Target, ribosomal protein uS17 of Clostridium botulinum: MERTLRKKRTGRVVSDKMDKTVVVAVETKVRHPLYGKTINKTTKFKVHDEKNEAKINDRVLIMETRPLSKDKRWRLVEIVEKAK

Starting antibody Fv: VH: QITLKESGPTLVKPTQTLTLTCTVSGFSLTSYDVNWIRQPPGKALEWLGVIWKGGRPHYNAAFMSRLTITKDNSKNQVVLTMNNMDPVDTATYYCARESEDDGTYFLDYWGQGTLVTVSS VL: DIQMTQSPSSLSASVGDRVTITCKASQDLVTMVAWYQQKPGKAPKLLIYDASKRYTGVPDRFSGSGYGTDFTFTISSLQPEDIATYFCQQTASKSWTFGQGTKLEIK

Predicted structure:
């Protein structure tokens, strides 16, 4: 079974503080291991933003890539919705 | 032990250029961003700018026309230059190390600060 | 720029009192807020980051909470050495901004 190497996620930019890097929060629904209920889980990703285009509260599409650094394995694909 | 120390003149005249040096120890400038912040006497803190670990600066828009931040990684020095000083620029100037935990950022180590007085 | 509006601007309290300071952001920060203590004549000292996480070595009486635009800093039992100015900072954008500060005095 071939696994894709380019996972995509949509999330919200929660920090644009760093040079060429944004932090993106992605909410996913997972089953709670003890209670069996669906819960929201938020995962933060460090995302490469070569042009410093994304801003806090933008909604963005990100794509998995080979590691760019120890903590950075995602890159910005597009800004889906700019913050209001 | 992580330390930052601001050095430079404590008195400048109006229109002169201020140059302050932040000397760091206990960490590498290639691994951490360093920020400059000032505080006029009795007033709030004002963020001036940052020099990112990659060497590019970013400035507060209110100061960007007269502010330059540079660094020398091998000398462990970050340099602030502010042109055309005015008495309203009288403040204590700090450099501070920026750290990160789980995608959040904070200033965990600050220099002691240096008071710069701008007067005739 | 993201505005951080802090209140109250000054506060007088007795040793042992619970002290609460608030900070309101002009944009949704999620949890990207830090709190600092500044004693007279000294550099600021980090207490809280990510809205609620205590920095290492910070006493348990200091705490923070909040999400989105409304953030709270609390001293659960005021001590004499807590005389200082306290301020919040948004840590989300490239251009950082600080609250105006709250000067805390002991009665």
């Amino acid at each position: 079974m071939e696994r894709t190497l380019r996972k995509k996620r949509t999330g919200r930019v929660v920090s644009d503080k760093m040079d060429k890097t944004v932090v993106v929060a992605v909410e996913t629904k997972v089953r709670h291991p003890l209670y069996g209920k669906t819960i929201n889980k938020t995962t933060k990703f460090k995302v490469h933003d070569e042009k410093n285009e994304a801003k806090i509260n933008d909604r963005v599409l990100i794509m998995e890539t080979r590691p760019l650094s120890k903590d950075k394995r995602w890159r910005l694909v597009e800004i889906v919705e700019k913050a209001k | 032990q992580i330390t930052l120390k601001e050095s430079g003149p404590t008195l400048v005249k109006p229109t002169q250029t201020l140059t302050l040096t932040c000397t760091v120890s206990g960490f590498s400038l290639t691994s951490y961003d360093v920020n400059w912040i000032r505080q006029p006497p009795g007033k709030a803190l004002e963020w001036l700018g940052v020099i990112w670990k990659g060497g590019r600066p970013h400035y507060n828009a209110a100061f960007m026309s007269r502010l330059t931040i540079t660094k020398d990684n091998s000398k462990n020095q970050v340099v602030l230059t502010m042109n055309n000083m005015d008495p309203v620029d009288t403040a204590t100037y700090y450099c501070a190390r920026e750290s990160e935990d789980d995608g959040t950022y904070f200033l965990d180590y600050w220099g002691q600060g240096t008071l710069v007085t701008v007067s005739s | 720029d993201i505005q951080m509006t802090q209140s109250p601007s000054s506060l007088s309290a007795s040793v042992g009192d619970r002290v609460t300071i608030t900070c309101k952001a002009s944009q949704d920060l999620v949890t990207m807020v830090a709190w600092y203590q500044q004693k007279p004549g000294k550099a600021p000292k980090l207490l809280i980051y990510d809205a609620s996480k205590r920095y290492t070595g910070v006493p348990d009486r200091f705490s923070g909470s909040g999400y989105g635009t409304d953030f709270t800093f609390t001293i659960s039992s005021l001590q004499p050495e807590d005389i200082a100015t306290y301020f919040c900072q948004q840590t989300a954008s490239k251009s950082w901004t600080f609250g105006q500060g709250t000067k805390l005095e002991i009665k």

The target site combines strand residues, including Arg12, Val14, Ser15, Val23, Lys44 and Lys46, with the Asp16–Lys20 loop and nearby Ile56. Each chain is numbered sequentially. All structures here, and all gains, losses and ties, are computed rather than measured.

## Variant 1

Problem: Would heavy-chain Glu98→Val/Tyr105→Ile with light-chain Leu29→Glu disrupt binding?

Solution: Yes, predicted binding weakens, and no reliable pose emerges. The mutations remove Glu98's salt bridge to target Lys17, take Tyr105's ring off target Lys17, Met18 and Val23, and put charge near target Ile56. Their effects cannot be separated.

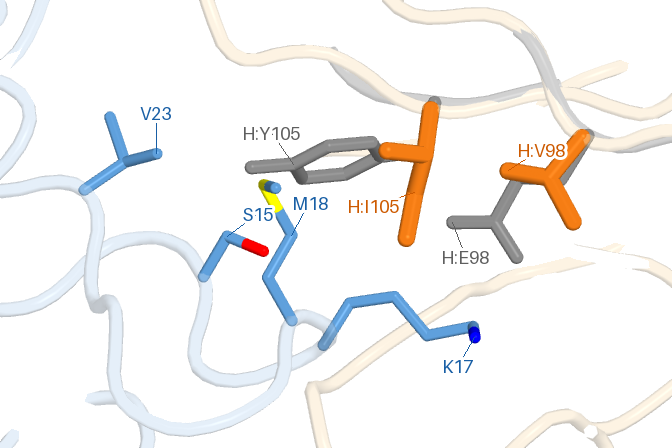
Heavy-chain Glu98→Val/Tyr105→Ile (old gray, new orange) overlaid on the earlier pose, with target Lys17, Met18 and Val23 (blue). Each close-up shows one of several predicted models, with close polar atoms joined by dashes; some don't hold up in repeat predictions, and the text doesn't count them.

## Variant 2

Problem: Is light-chain Ser93→Arg worth synthesizing for tighter binding?

Solution: No, it is predicted to bind worse. Serine only grazes target Asp16 and Lys17. The variant's placement is uncertain, but a long, positive side chain may crowd this loop.

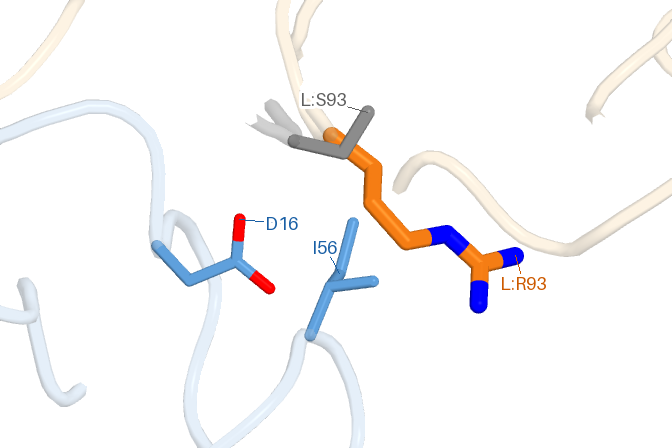
Light-chain Ser93→Arg overlaid beside target Asp16 and Ile56.

## Variant 3

Problem: Hypothetically, would light-chain Leu29→Tyr make binding worse or better?

Solution: Worse, in the prediction. Leucine hardly contacts target Ile56, and the variant has no dependable pose, so the contacts leave this unexplained.

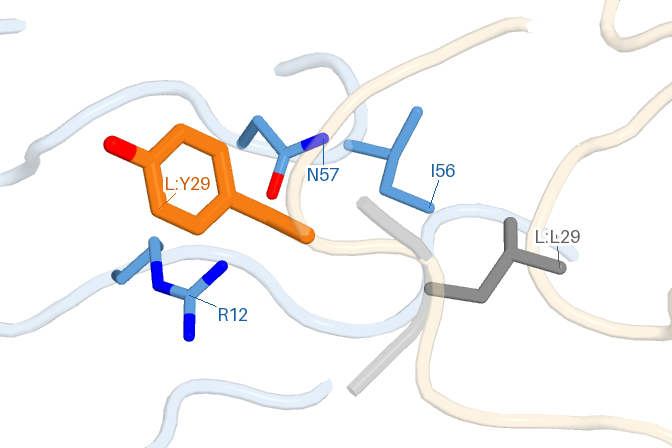
Light-chain Leu29→Tyr overlaid near target Arg12, Ile56 and Asn57.

## Variant 4

Problem: I'm considering ordering light-chain Ala92→Asp. Does it bind better or worse than the running best?

Solution: Worse; predicted binding drops. Alanine's backbone hydrogen-bonds with target Ser15, Asp16 and Lys17, and the residue rests against target Ile56. The new pose is unresolved, but so close an approach may leave little room for aspartate.

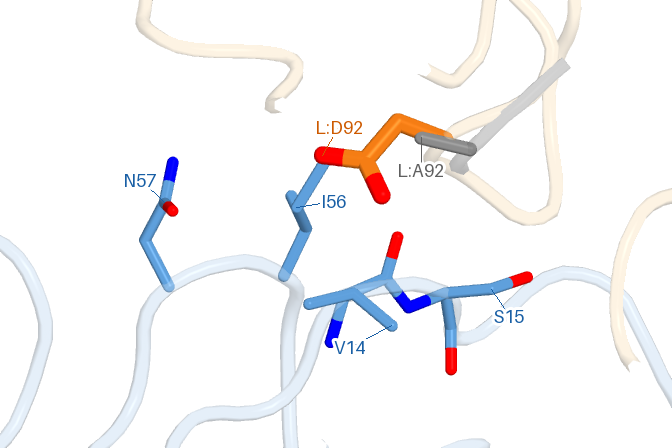
Light-chain Ala92→Asp overlaid beside target Ser15 and Ile56.

## Variant 5

Problem: What is the impact of light-chain Val30→Asp on binding strength?

Solution: Computed binding strength decreases, and the pose becomes uncertain. Valine makes a hydrophobic contact with target Val14, for which a carboxylate is probably a poor partner.

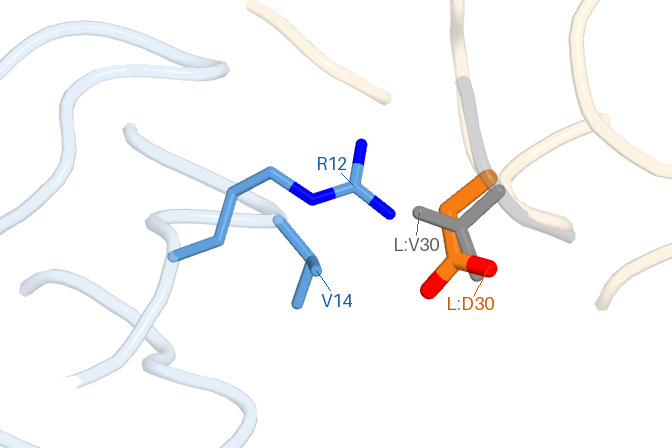
Light-chain Val30→Asp overlaid near target Arg12 and Val14.

## Variant 6

Problem: Would heavy-chain Thr104→Gln/Tyr105→Arg with light-chain Ser93→Lys disrupt binding?

Solution: Yes, modelled binding suffers, with no trustworthy pose. Thr104 and Ser93 only brush the target, whereas Tyr105 lies against target Lys17, Met18 and Val23. Losing that ring or adding positive charges near Lys17 could be responsible. The starting design remains the running best.

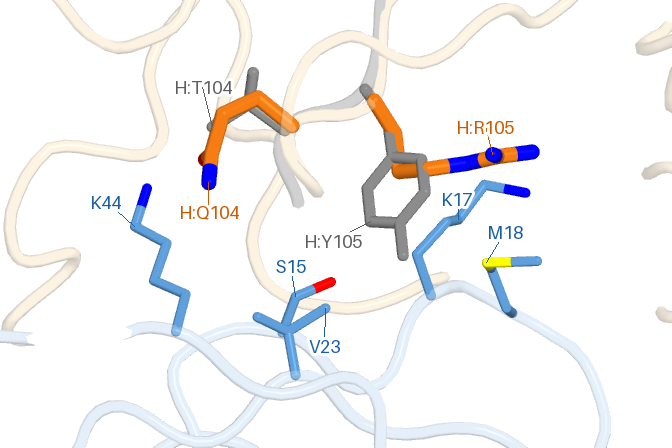
Heavy-chain Thr104→Gln/Tyr105→Arg overlaid near target Lys17, Met18, Val23 and Lys44.

## Variant 7

Problem: If I want tighter binding, is light-chain Trp96→Phe worth making?

Solution: Likely yes: predicted binding improves, making this the running best. Both rings press against target Lys17, whose hydrocarbon stem suits an aromatic neighbor. The smaller ring may fit more comfortably, though the contacts show no difference.

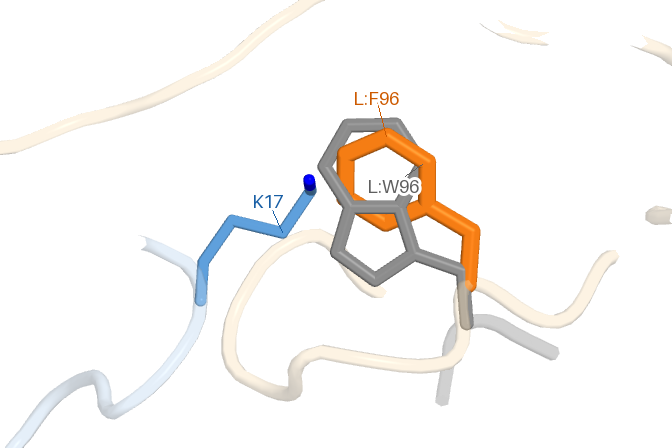
Light-chain Trp96→Phe beside target Lys17.

## Variant 8

Problem: Would heavy-chain Trp52→Tyr make this a worse or better binder?

Solution: Neither, by prediction, so the running best keeps tryptophan. Either ring covers target Met18 and Asp19. New hydrogen bonds, from tyrosine to the target Lys17 backbone and from light-chain Lys94 to target Asn52, bring no evident benefit.

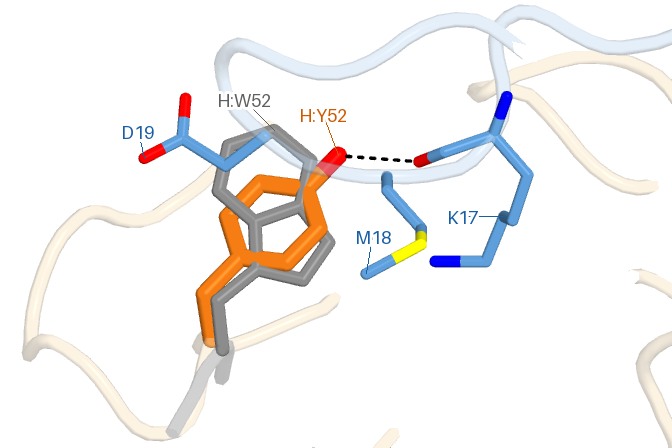
Heavy-chain Trp52→Tyr with target Lys17, Met18 and Asp19.

## Variant 9

Problem: Before I order light-chain Val30→Tyr, does it bind better or worse than the running best?

Solution: Far better, as modelled, and the mutation is carried forward. Tyrosine keeps the contact with target Val14, perhaps offering it a broader hydrophobic face. Elsewhere, heavy-chain Asp102 gains a salt bridge and a backbone hydrogen bond to target Lys44, so some benefit may be indirect.

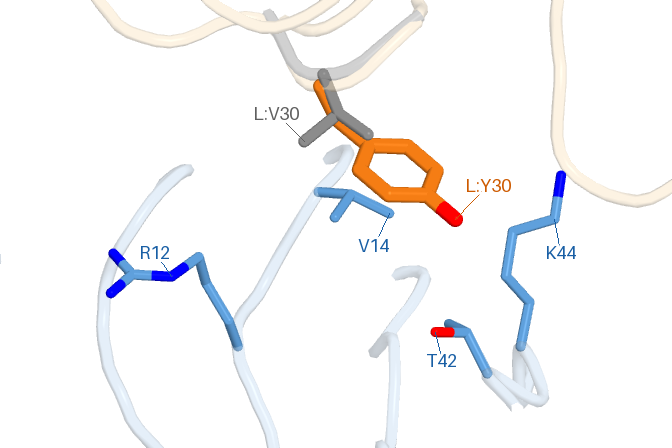
Light-chain Val30→Tyr with target Arg12, Val14, Thr42 and Lys44.

## Variant 10

Problem: How does light-chain Ala92→Asn affect binding strength?

Solution: Predicted strength falls sharply. Asparagine adds packing against target Ser15 but loses the backbone hydrogen bond with target Lys17, while light-chain Ile2 leaves target Ile56. Extra bulk may disturb the close fit between the backbones.

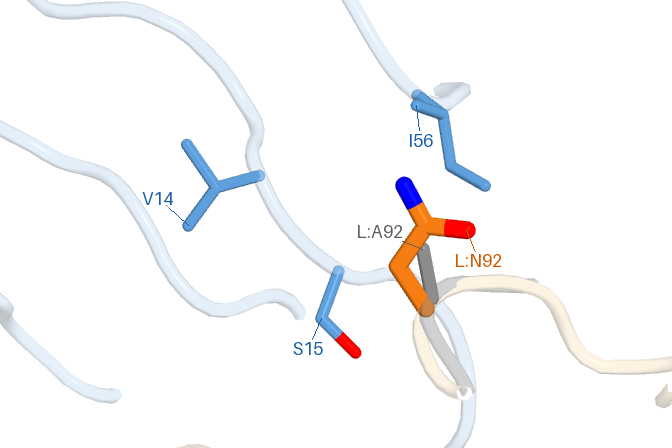
Light-chain Ala92→Asn with target Val14, Ser15 and Ile56.

## Variant 11

Problem: Would heavy-chain Arg56→Tyr/Glu98→Leu with light-chain Ser93→Thr disrupt binding?

Solution: Yes, binding is expected to weaken. The salt bridges from Arg56 to target Asp19 and from Glu98 to target Lys17 disappear, although leucine still touches Lys17. Threonine adds packing against target Asp16 and Ile56, but light-chain Ile2 loses its Ile56 contact. The missing charge pairs are plausible causes, though neither is tested alone.

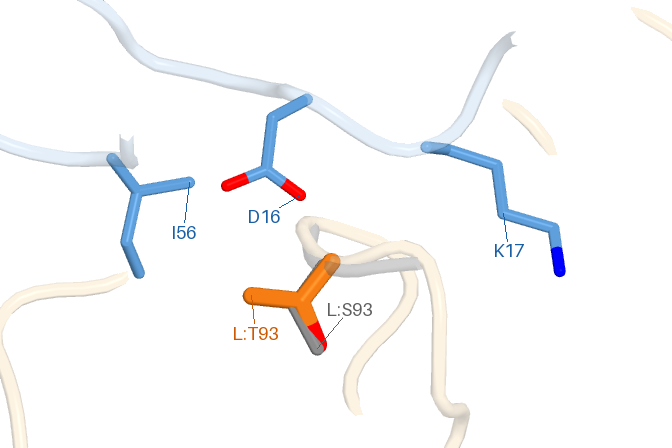
Light-chain Ser93→Thr with target Asp16, Lys17 and Ile56.

## Variant 12

Problem: Is heavy-chain Val50→Tyr with light-chain Ala92→Val/Phe96→His worth synthesizing for tighter binding?

Solution: No, predicted binding is much worse. Tyr50 gains a hydrogen bond to the target Lys17 backbone, His96 still meets that lysine, and Val92 keeps its backbone bonds while pressing on target Ser15. However, heavy-chain Trp52 loses its packing against target Met18 and Asp19, as does heavy-chain Arg56 against Asp19. Together, the mutations may shift the antibody's hold on this loop.

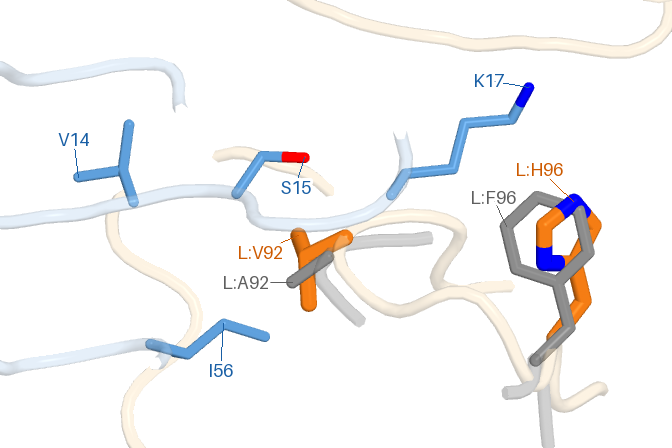
Light-chain Ala92→Val/Phe96→His with target Ser15, Lys17 and Ile56.

## Variant 13

Problem: Hypothetically, would heavy-chain Asn35→Ser with light-chain Asp28→Thr/Ser93→Phe worsen or improve binding?

Solution: Computed binding worsens greatly. Ser35 loses a glancing contact with target Lys17, while Thr28 keeps the backbone hydrogen bond to target Asn57. Phe93 settles against target Ile56, possibly displacing light-chain Ile2 and Ala92, which both lose that contact. Heavy-chain Glu98 also loses packing against target Lys17.

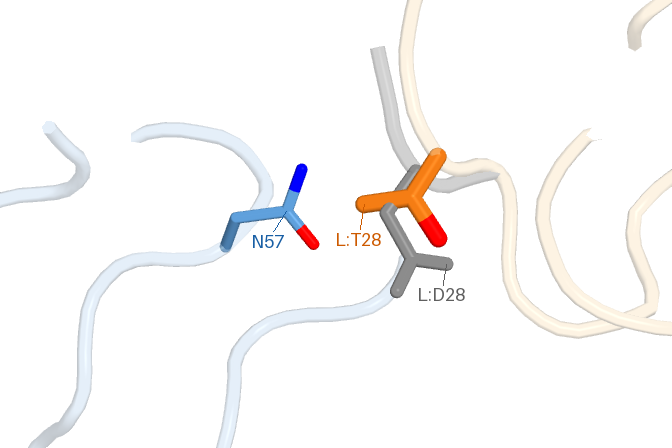
Light-chain Asp28→Thr beside target Asn57.

## Variant 14

Problem: I might order light-chain Asp28→Lys/Thr91→Tyr/Ala92→Gln. Does it bind better or worse than the running best?

Solution: Far worse, by prediction, with no credible pose. Thr91 and Ala92 lie beside target Ser15 and Lys17, where larger residues could clash. Position 28, whose backbone bonds to target Asn57, also turns positive near target Arg12. Any of these might contribute.

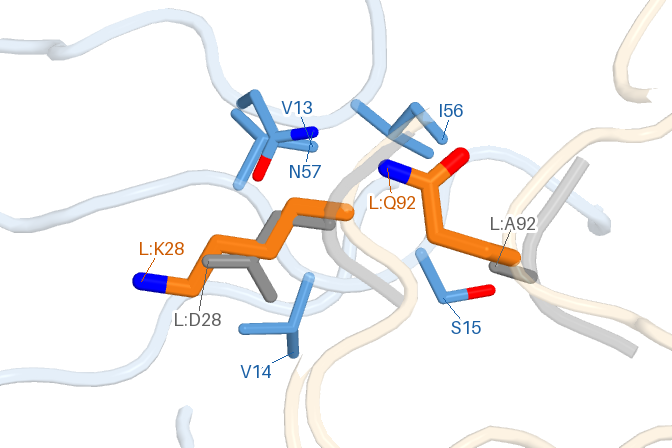
Light-chain Asp28→Lys/Ala92→Gln overlaid near target Ser15, Ile56 and Asn57.

## Variant 15

Problem: What does light-chain Tyr30→His do to binding strength?

Solution: Modelled strength decreases, so tyrosine stays. Histidine still touches target Val14, but its smaller, more polar ring may support the interface less well. Heavy-chain Asp102 loses its salt bridge to target Lys44, and packing thins at target Val23 and Ile56.

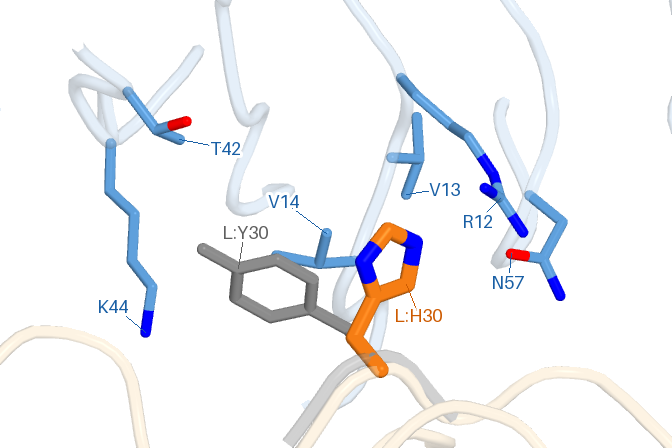
Light-chain Tyr30→His with target Arg12, Val14 and Lys44.

## Variant 16

Problem: Would heavy-chain Trp52→Tyr/Gly103→Phe/Tyr105→Phe disrupt binding?

Solution: No, predicted binding improves, and all three mutations join the running best. Where glycine scarcely reaches the target, Phe103 lies against target Val23, Lys44, Lys46 and Asp71. Positions 52 and 105 keep their contacts, and heavy-chain Asp33 gains a salt bridge to target Lys17. Phe103's added packing is an attractive explanation, but no variant isolates it.

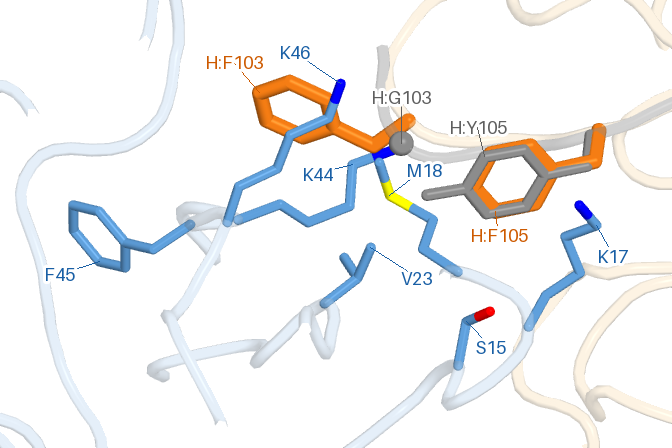
Heavy-chain Gly103→Phe/Tyr105→Phe with target Met18, Val23, Lys44 and Lys46.

## Variant 17

Problem: Is light-chain Ala92→Phe worth making for tighter binding?

Solution: No, binding is expected to be much weaker. Alanine's backbone bonds with target Ser15, Asp16 and Lys17, and a bulky ring probably obstructs that approach, although the variant cannot be placed reliably.

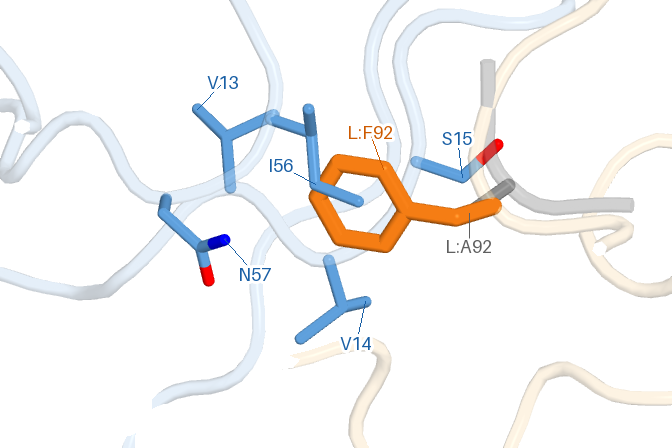
Light-chain Ala92→Phe overlaid beside target Val14, Ser15 and Ile56.

## Variant 18

Problem: Would heavy-chain Tyr52→Trp make binding worse or better?

Solution: Neither; predicted binding is about the same, and tyrosine stays. Tryptophan covers target Met18 and Asp19 without the hydrogen bond to target Lys17. This suggests that variant 16 owes its gain to heavy-chain position 103, 105 or both.

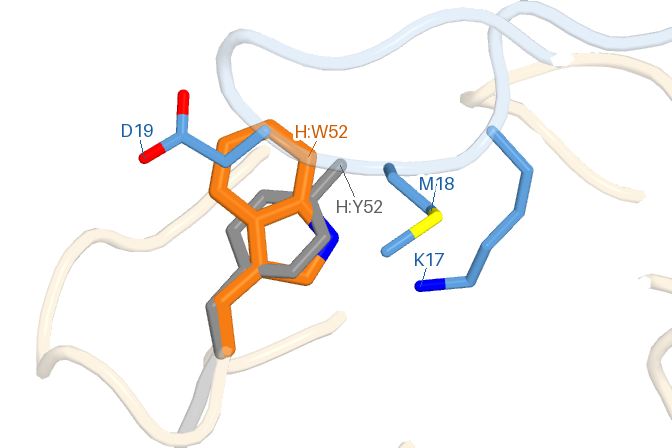
Heavy-chain Tyr52→Trp with target Lys17, Met18 and Asp19.

## What this target wants

The best design overall is variant 16, predicted to bind far better than the start. It carries heavy-chain Trp52→Tyr/Gly103→Phe/Tyr105→Phe and light-chain Val30→Tyr/Trp96→Phe.

Its sequence: VH: QITLKESGPTLVKPTQTLTLTCTVSGFSLTSYDVNWIRQPPGKALEWLGVIYKGGRPHYNAAFMSRLTITKDNSKNQVVLTMNNMDPVDTATYYCARESEDDFTFFLDYWGQGTLVTVSS VL: DIQMTQSPSSLSASVGDRVTITCKASQDLYTMVAWYQQKPGKAPKLLIYDASKRYTGVPDRFSGSGYGTDFTFTISSLQPEDIATYFCQQTASKSFTFGQGTKLEIK

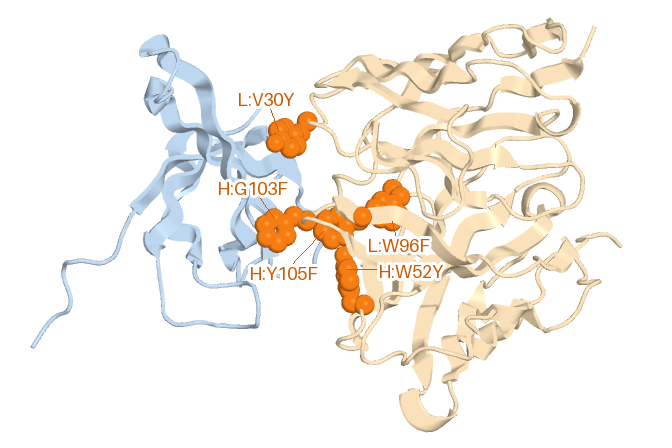
The final complex, with the target pale blue, the binder pale orange and side chains that differ from the start as orange spheres.

On the light chain, the predictions favor tyrosine at 30 against target Val14 and phenylalanine at 96 against target Lys17. They also favor small residues at 92 and 93, where the antibody's backbone runs against the target's: every variant enlarging either fares worse.

On the heavy chain, they favor tyrosine or tryptophan at 52 over target Met18 and Asp19, and the Phe103 and Phe105 pair around target Val23. The favored design also matches charges, pairing heavy-chain Asp33 and Glu98 with target Lys17, Glu100 with target Lys46, Asp102 with target Lys44, and Arg56 with target Asp19. Light-chain Asp28 likewise meets target Arg12, though none of these bridges is tested alone.

The predictions argue against aspartate or histidine at light-chain 30, tyrosine at light-chain 29, combinations that remove salt bridges, and, most consistently, anything larger than alanine at light-chain 92.